Substitutions in a minibinder against a Corynebacterium DUF6457 domain-containing protein

The binder covered a mostly helical surface of the target, a DUF6457 domain-containing protein from Corynebacterium, where aromatic, aliphatic and small residues lay alongside a few charged side chains. Nothing was measured in the laboratory: all structures and binding effects were computed.

Target sequence: MSDSRKDSPEAMRSAHAWLTQVAEELGLPEDVVRASVKDVLDLTSAVAHNRSRPAAPVTAFLIGLAAGQAAENTSSDNLSAASKPLIERITALAEE

Starting 94-residue minibinder: SSKYLWILGGVINFVLAFMALNNIEPGDEDDDDVPDEDIEAMAATFQAAARLAKKHGATDAIEKLLELLLKLFKKQPRLYSATKDALDELRRSQ

A model of the two together, with the target as the first chain:
């Protein structure tokens, strides 16, 4: 499978469409469920190609946990802002 | 209530990465092309998420997300099974 599809216009539209449905079904603000889509997809490519394919979704999960813990420690609800530096650090680590 | 945000975010990040990596789209039928190790990672991750949700009292949002994922994966039996097992774990009183 080509990984170029995860950054394609079709992949971005599919991710946004799915996240919109999730937000509607759960009654959540759209920004809570859609934060950092591009960054997560870039991370996924870096981990899958440079380290381990099955580890890529697990890594994304762990970053979500860490970002929430960081946001909680600073009394922030902005998961996207907490996520971005973690995603950048782990993407760089995967590319070493 | 704030605890649900980081567990919810983790599961959503996982699903985004998983679907992109495996080219899963709404309406796809069967999951024969998904590698076994990817399924095993999903099963383990969703179990961990369910246990974290129970430990921190954050089960309502995670239950709703897992129920949505069951609907999403109803034609992917291995993805469905991993999701259902996590929902059963979430609903287990212990």
């Amino acid at each position: 499978m080509s990984d170029s599809r995860k950054d394609s216009p079709e992949a971005m539209r599919s991710a946004h469409a799915w996240l919109t449905q999730v937000a509607e079904e759960l009654g959540l603000p759209e920004d809570v469920v859609r934060a950092s889509v591009k960054d997560v997809l870039d991370l996924t490519s870096a981990v899958a190609h440079n380290r381990s394919r099955p580890a890529a979704p697990v890594t994304a999960f762990l970053i979500g946990l860490a970002a929430g813990q960081a946001a909680e420690n600073t009394s922030s609800d902005n998961l996207s802002a907490a996520s971005k530096p973690l995603i950048e650090r782990i993407t760089a680590l995967a590319e070493e | 209530s704030s605890k649900y945000l980081w567990i919810l975010g983790g599961v959503i990040n996982f699903v985004l990465a998983f679907m992109a990596l495996n080219n899963i789209e709404p309406g796809d039928e069967d999951d024969d092309d998904v590698p076994d190790e990817d399924i095993e990672a999903m099963a383990a991750t969703f179990q961990a998420a369910a246990r974290l949700a129970k430990k921190h009292g954050a089960t309502d949002a995670i239950e709703k997300l897992l129920e949505l994922l069951l609907k999403l994966f109803k034609k992917q039996p291995r993805l469905y099974s991993a999701t259902k097992d996590a929902l059963d774990e979430l609903r287990r009183s212990q």

Each design was made from and compared with the baseline, the best design up to that point. Substituted residues always belong to the binder, and their contact partners to the target.

1. L8A+F14M+A17K changed helix 1, where Leu8 grazed target Leu26 and Leu28, Phe14 lay against Pro57, Val58 and Phe61, and Ala17 against Thr44 and Pro57. The predicted loss was large. No reliable binding pose emerged; lysine may have crowded the alanine's space, or the aromatic ring may have been needed.

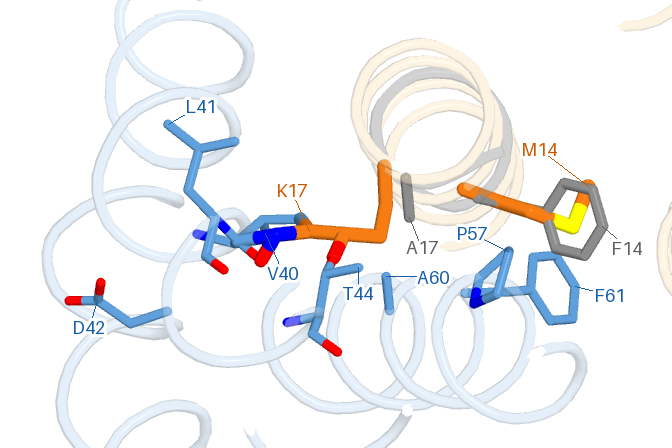
A17K and F14M near target Thr44, Pro57 and Phe61, with old side chains gray, new ones orange and target residues blue. Here and below, any dashes link polar atoms that lie close in one sampled model; the text counts only contacts that most of the models share.

2. N22M+D38Q replaced two partners of target Arg53: hydrogen-bonded Asn22 in helix 1 and salt-bridged Asp38 in helix 2. The pair was predicted to be tolerated, and the baseline stayed. Met22 only brushed Arg53, while Gln38 hydrogen-bonded to its backbone and touched Pro54, perhaps compensating.

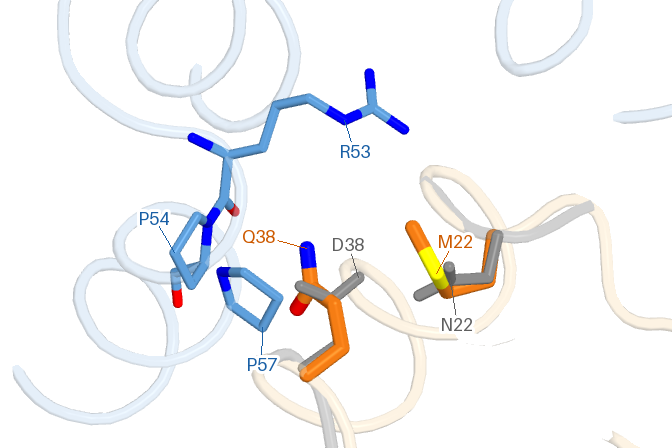
D38Q and N22M beside target Arg53, Pro54 and Pro57.

3. N23M+T45N altered loop residue Asn23, which had no consistent partner, and Thr45 in helix 2, which rested on target Phe61. The design underperformed severely in silico. It could not be placed reliably, possibly because a polar amide suited the phenyl ring poorly.

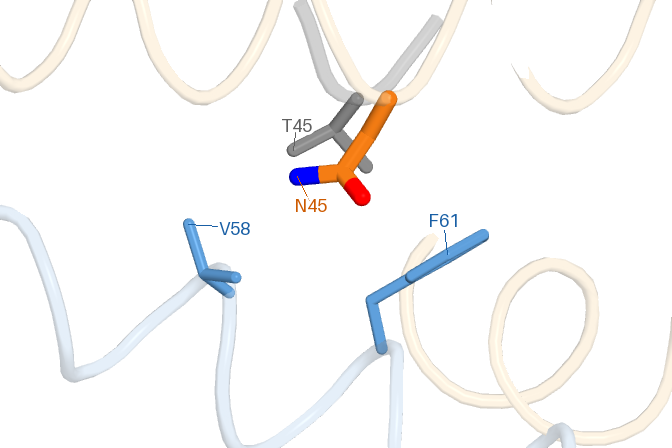
T45N, overlaid on the earlier design's pose, near target Val58 and Phe61.

4. K3R+L16E replaced loop residue Lys3, salt-bridged to target Glu72, and Leu16 in helix 1, which skimmed Ala15, Leu19, Val37 and Leu41. Predicted binding hardly moved, and neither was kept. Glu16 met Leu19 and Arg3 lost the bridge, which a new hydrogen bond from binder Trp6 to Glu72 may have offset.

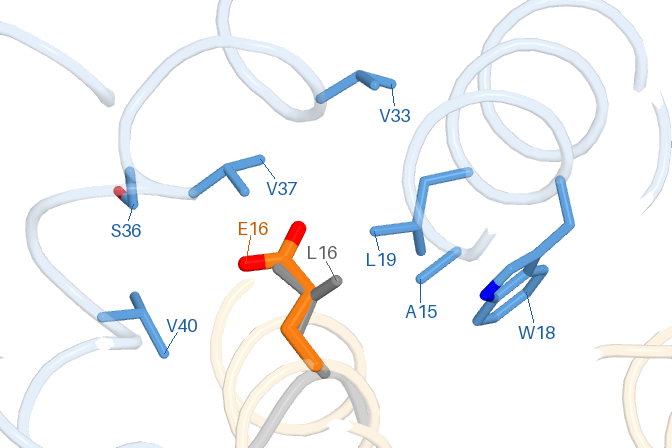
L16E among target Ala15, Leu19 and Val37.

5. G9Y added a side chain in helix 1, where Gly9 had scarcely reached target Gly64. It was predicted to boost binding and became the baseline. Tyr9 lay against Gly64, Ala67 and Leu79 and hydrogen-bonded to Ser83. The small target residues probably left room for a ring whose hydroxyl could reach a polar partner.

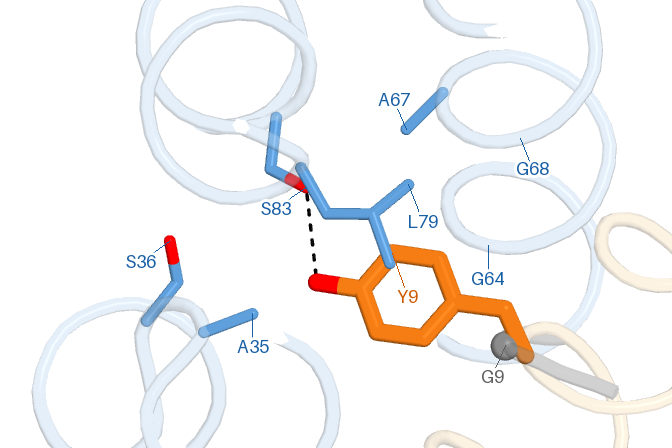
G9Y with target Gly64, Ala67, Leu79 and Ser83.

6. L69I exchanged the helix 3 leucine resting on target Trp18 for its isomer. The predicted effect was neutral, so leucine stayed. Ile69 touched the same ring, presumably offering a similar nonpolar surface.

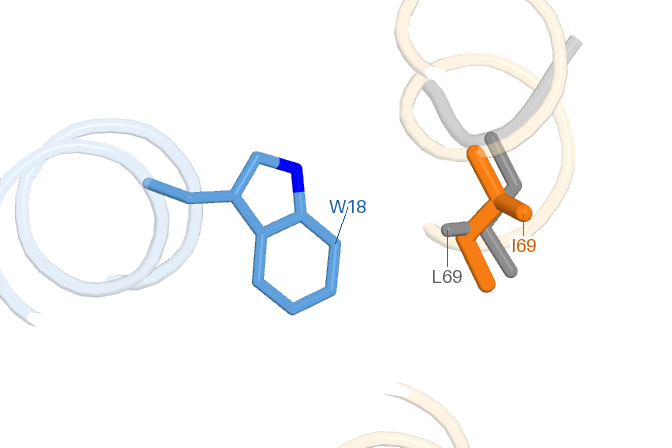
L69I next to target Trp18.

7. W6Y+V15L+L21Y spanned helix 1, where Trp6 contacted target Leu65, Gly68 and Gln69, Val15 met Trp18, and Leu21 met Arg53 and Pro57. The set was predicted to be highly damaging. Tyr6 lost Gln69, Leu15 nearly left Trp18, and Tyr21 traded Pro57 for Lys6, Thr44 and Ala48. The bulkier residues at 15 and 21 may have unsettled the helix, though no substitution was tested alone.

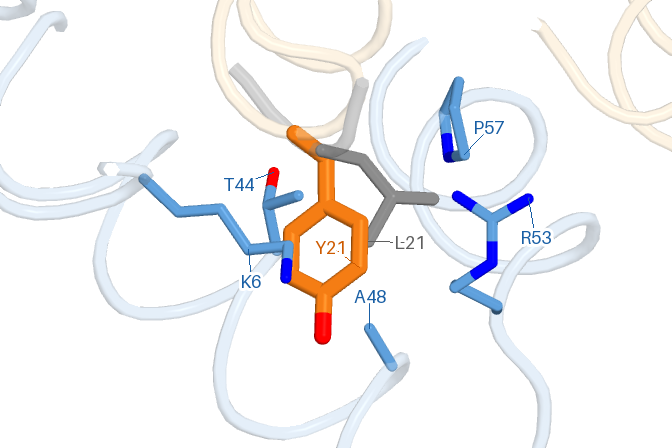
L21Y among target Lys6, Thr44, Ala48, Arg53 and Pro57.

8. A20S+E37Q changed Ala20 in helix 1, marginally touching target Lys6 and Leu41, and Glu37 in helix 2, against Pro54. The design roughly matched the baseline in silico and was set aside. Ser20 remained peripheral and Gln37 kept Pro54, suggesting that this contact needed no charge.

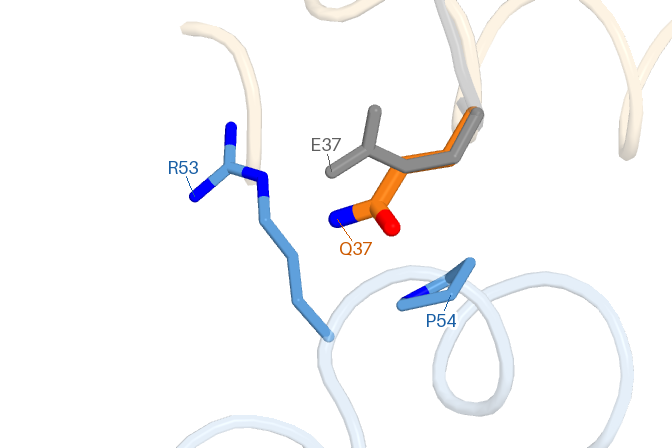
E37Q beside target Arg53 and Pro54.

9. L5Q+L69Q replaced leucines lying against target Leu79 (from helix 1) and Trp18 (from helix 3). The result was a predicted gain, and both entered the baseline. Gln5 only grazed Leu28, whereas Gln69 kept the Trp18 contact and added a hydrogen bond. An amide can pair with the indole NH, which may have helped, but the two contributions were not separated.

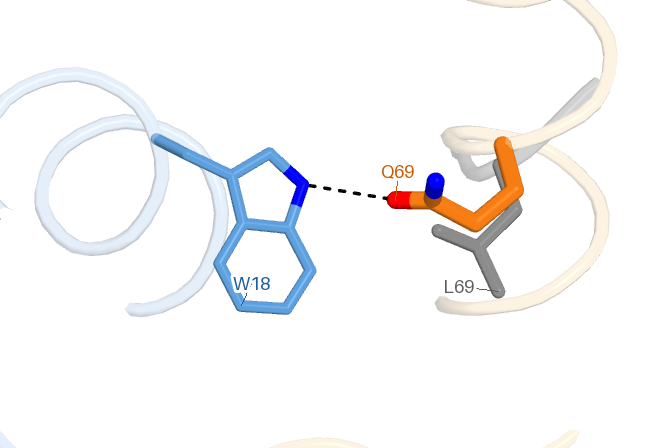
L69Q next to target Trp18.

10. N13Y+A43R+L65F altered one residue per helix. Asn13 had touched target Ala60 and hydrogen-bonded to its backbone, Ala43 had no regular partner, and Leu65 met Leu26. The design outperformed the baseline in silico and replaced it. Tyr13 hydrogen-bonded to Ser36 and Ser83 and nestled among Val40, Ala60, Ile63, Gly64 and Leu79; Phe65 covered Val22 as well as Leu26; Arg43 stayed unengaged. Fuller packing by one or both rings was the likely cause.

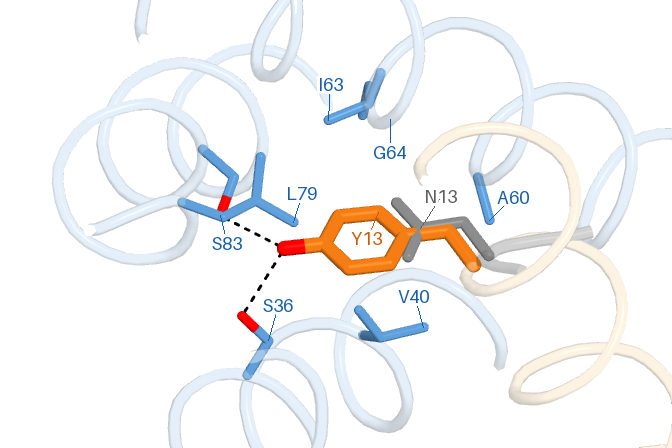
N13Y among target Ser36, Val40, Ala60, Ile63 and Ser83.

11. N23G removed a loop side chain at Asn23, a residue that by now touched target Arg5, Lys6 and Ala11 and hydrogen-bonded to the Arg5 and Asp7 backbones. It was predicted to be tolerated but was not adopted. Gly23 bonded to Arg5 through its own backbone, and binder Glu25 gained a salt bridge there, suggesting an adaptable loop.

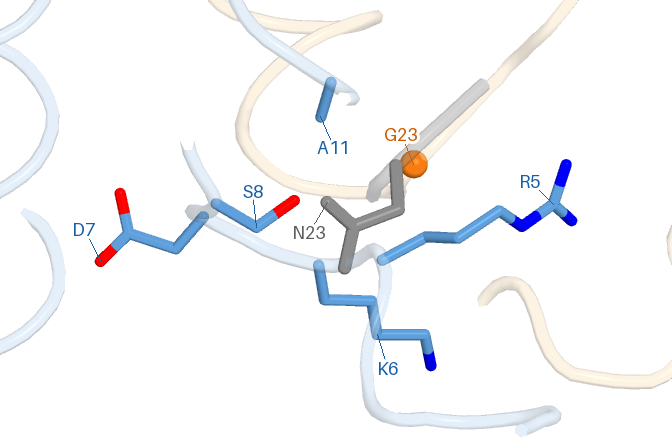
N23G near target Arg5, Lys6, Asp7 and Ala11.

12. I12W+D38E+L68I involved all three helices: Ile12 lightly touched target Leu19, Leu28 and Val33, Asp38 paired with Arg53, and Leu68 lay on Trp18, Val22 and Glu25. The combination was predicted to diminish binding. Trp12 engaged those same neighbours more closely and Glu38 kept the salt bridge, but Ile68 lost Trp18. That loss, or crowding by the new tryptophan, may have been responsible.

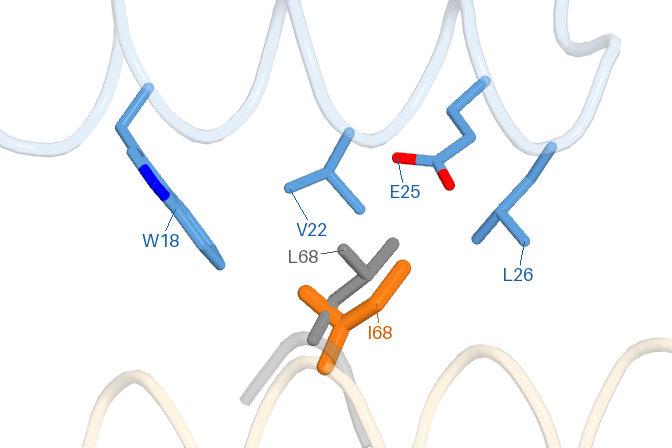
L68I with target Trp18, Val22, Glu25 and Leu26.

13. M19S+D38F replaced Met19 in helix 1, against target Ala15 and Trp18, and the aspartate paired with Arg53. A predicted loss followed. Ser19 kept Trp18 and bonded to the Ser14 backbone but left Ala15; Phe38 touched Arg53, Pro54 and Pro57 without a salt bridge. Since design 2 had tolerated losing that bridge, the ring's nonpolar bulk or the shorter residue at 19 seemed likelier causes.

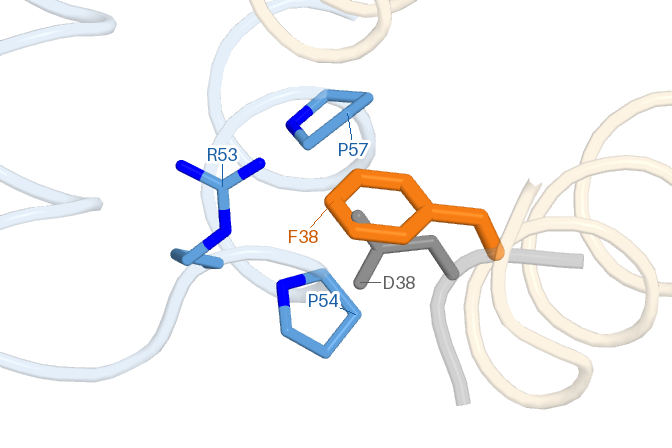
D38F beside target Arg53, Pro54 and Pro57.

14. P35Q changed a loop proline that leaned on target Arg53. Computed binding was essentially unchanged, and proline stayed. Gln35 made only glancing contact, so this packing probably mattered little.

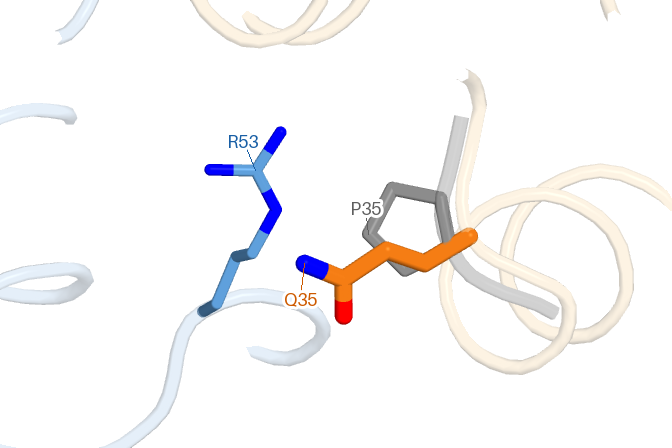
P35Q next to target Arg53.

15. K3Y+W6T altered the binder's N-terminal end, where Lys3 now just reached target Glu72 and Trp6 covered Leu65, Gly68 and Gln69. The design ran level with the baseline in silico and was not retained. Tyr3 skimmed Leu65 and Gln69, and Thr6 kept Leu65 and Gly68, suggesting that a large ring was dispensable at position 6.

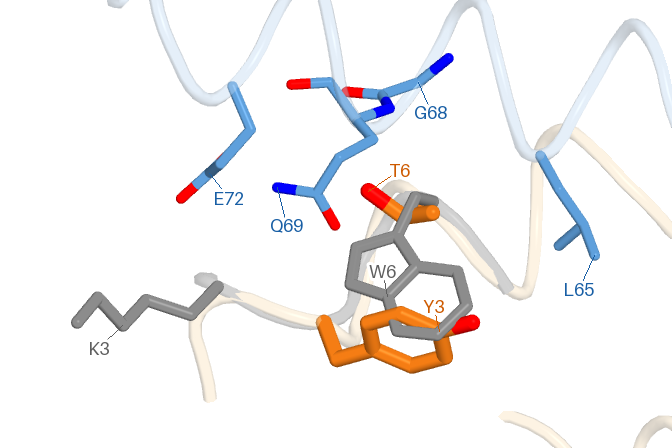
W6T and K3Y near target Leu65, Gly68, Gln69 and Glu72.

16. I12L+N22F changed helix 1 at Ile12, loosely beside target Leu19, Leu28 and Val33, and Asn22, hydrogen-bonded to Arg53. Neither gain nor loss was predicted, and the baseline held. Leu12 settled against Val22 and Leu28, while Phe22 lay on Arg53, packing that perhaps made up for the hydrogen bond.

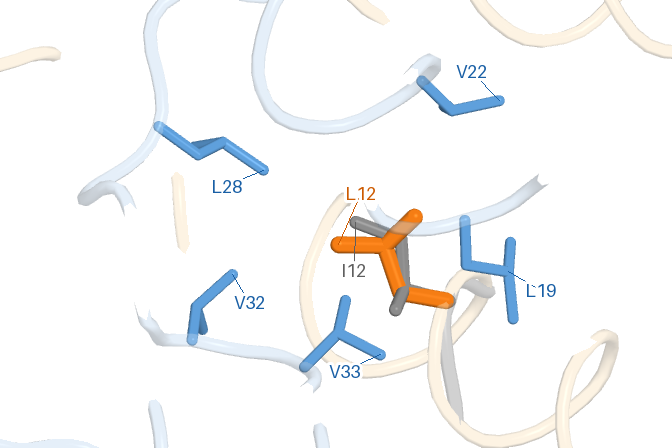
I12L among target Leu19, Val22, Leu28 and Val33.

17. I12H+F65L replaced the same loosely fitting isoleucine and reverted Phe65 in helix 3, which covered target Val22 and Leu26. This design underperformed in silico. His12 contacted Leu19 and Val22, and binder Leu65 kept only Leu26. A polar ring in nonpolar surroundings, reduced helix 3 packing, or both could explain it.

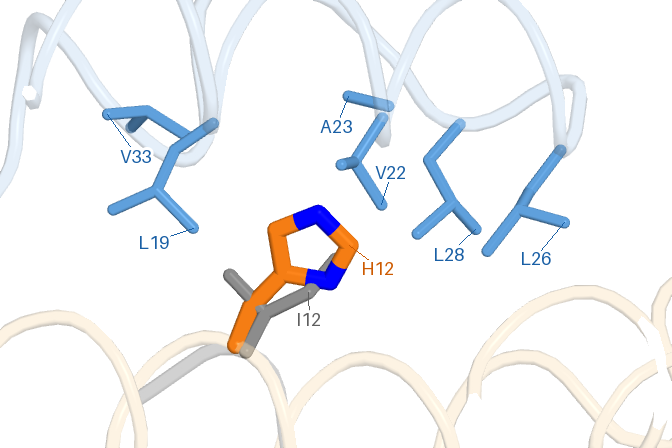
I12H among target Leu19, Val22, Leu26 and Leu28.

18. G10A+Y13A+Q69Y changed Gly10 in helix 1, faintly touching target Phe61, Gly64 and Leu65; Tyr13, bridging Ser36 and Ser83; and Gln69 in helix 3, bonded to Trp18. It was predicted to diminish binding sharply. Ala10 pressed closer to its neighbours and Tyr69 still hydrogen-bonded to Trp18, but Ala13 retained only Ala60. Emptying the Tyr13 site was the most plausible cause, although it was not isolated.

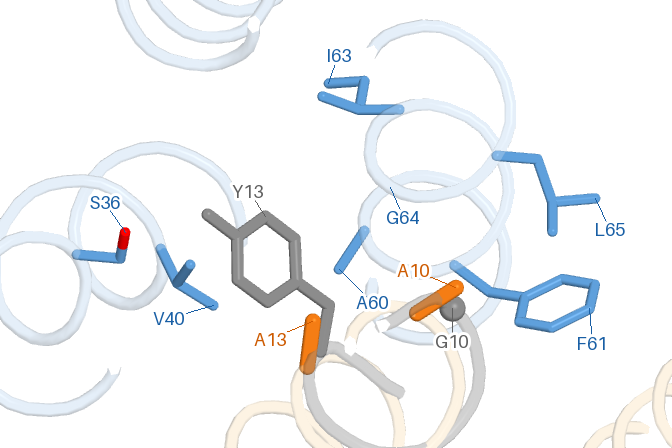
Y13A and G10A near target Ser36, Ala60, Phe61 and Gly64.

Design 10 was the best overall, carrying L5Q+G9Y+N13Y+A43R+L65F+L69Q. It far outperformed the starting design in silico, and its interface was modelled with confidence.

Final sequence: SSKYQWILYGVIYFVLAFMALNNIEPGDEDDDDVPDEDIEAMRATFQAAARLAKKHGATDAIEKFLELQLKLFKKQPRLYSATKDALDELRRSQ

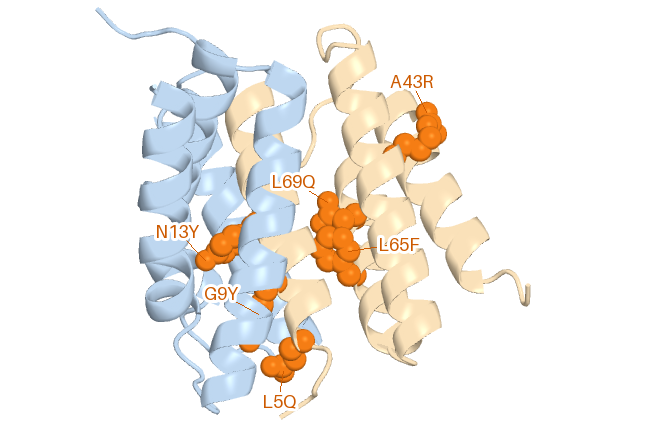
The whole final complex, with the target pale blue, the binder pale orange and side chains that differ from the start as orange spheres.

The predictions favored an interface carried by binder helix 1, with tyrosines at 9 and 13. Only Tyr9 was shown alone to give a predicted gain; in the final model it lay on target Leu28, Val32, Gly68 and Leu79, while Tyr13 hydrogen-bonded to Ser36 and Ser83. Nonpolar binder Phe14, Ala17 and Leu21 covered the area around target Pro57. In helix 3, the favored combination placed Phe65 on target Val22 and Leu26, with Leu68 and a hydrogen-bonding Gln69 at Trp18.

Binder positions 3, 20, 22, 23, 35 and 37 appeared permissive for the residues tried. The predictions argued against shrinking Tyr13 or Met19, putting large side chains at 17 or 21, placing tryptophan or histidine rather than an aliphatic residue at 12, and setting asparagine at 45 beside target Phe61. Each of these cautions rested on combined substitutions and remains an inference.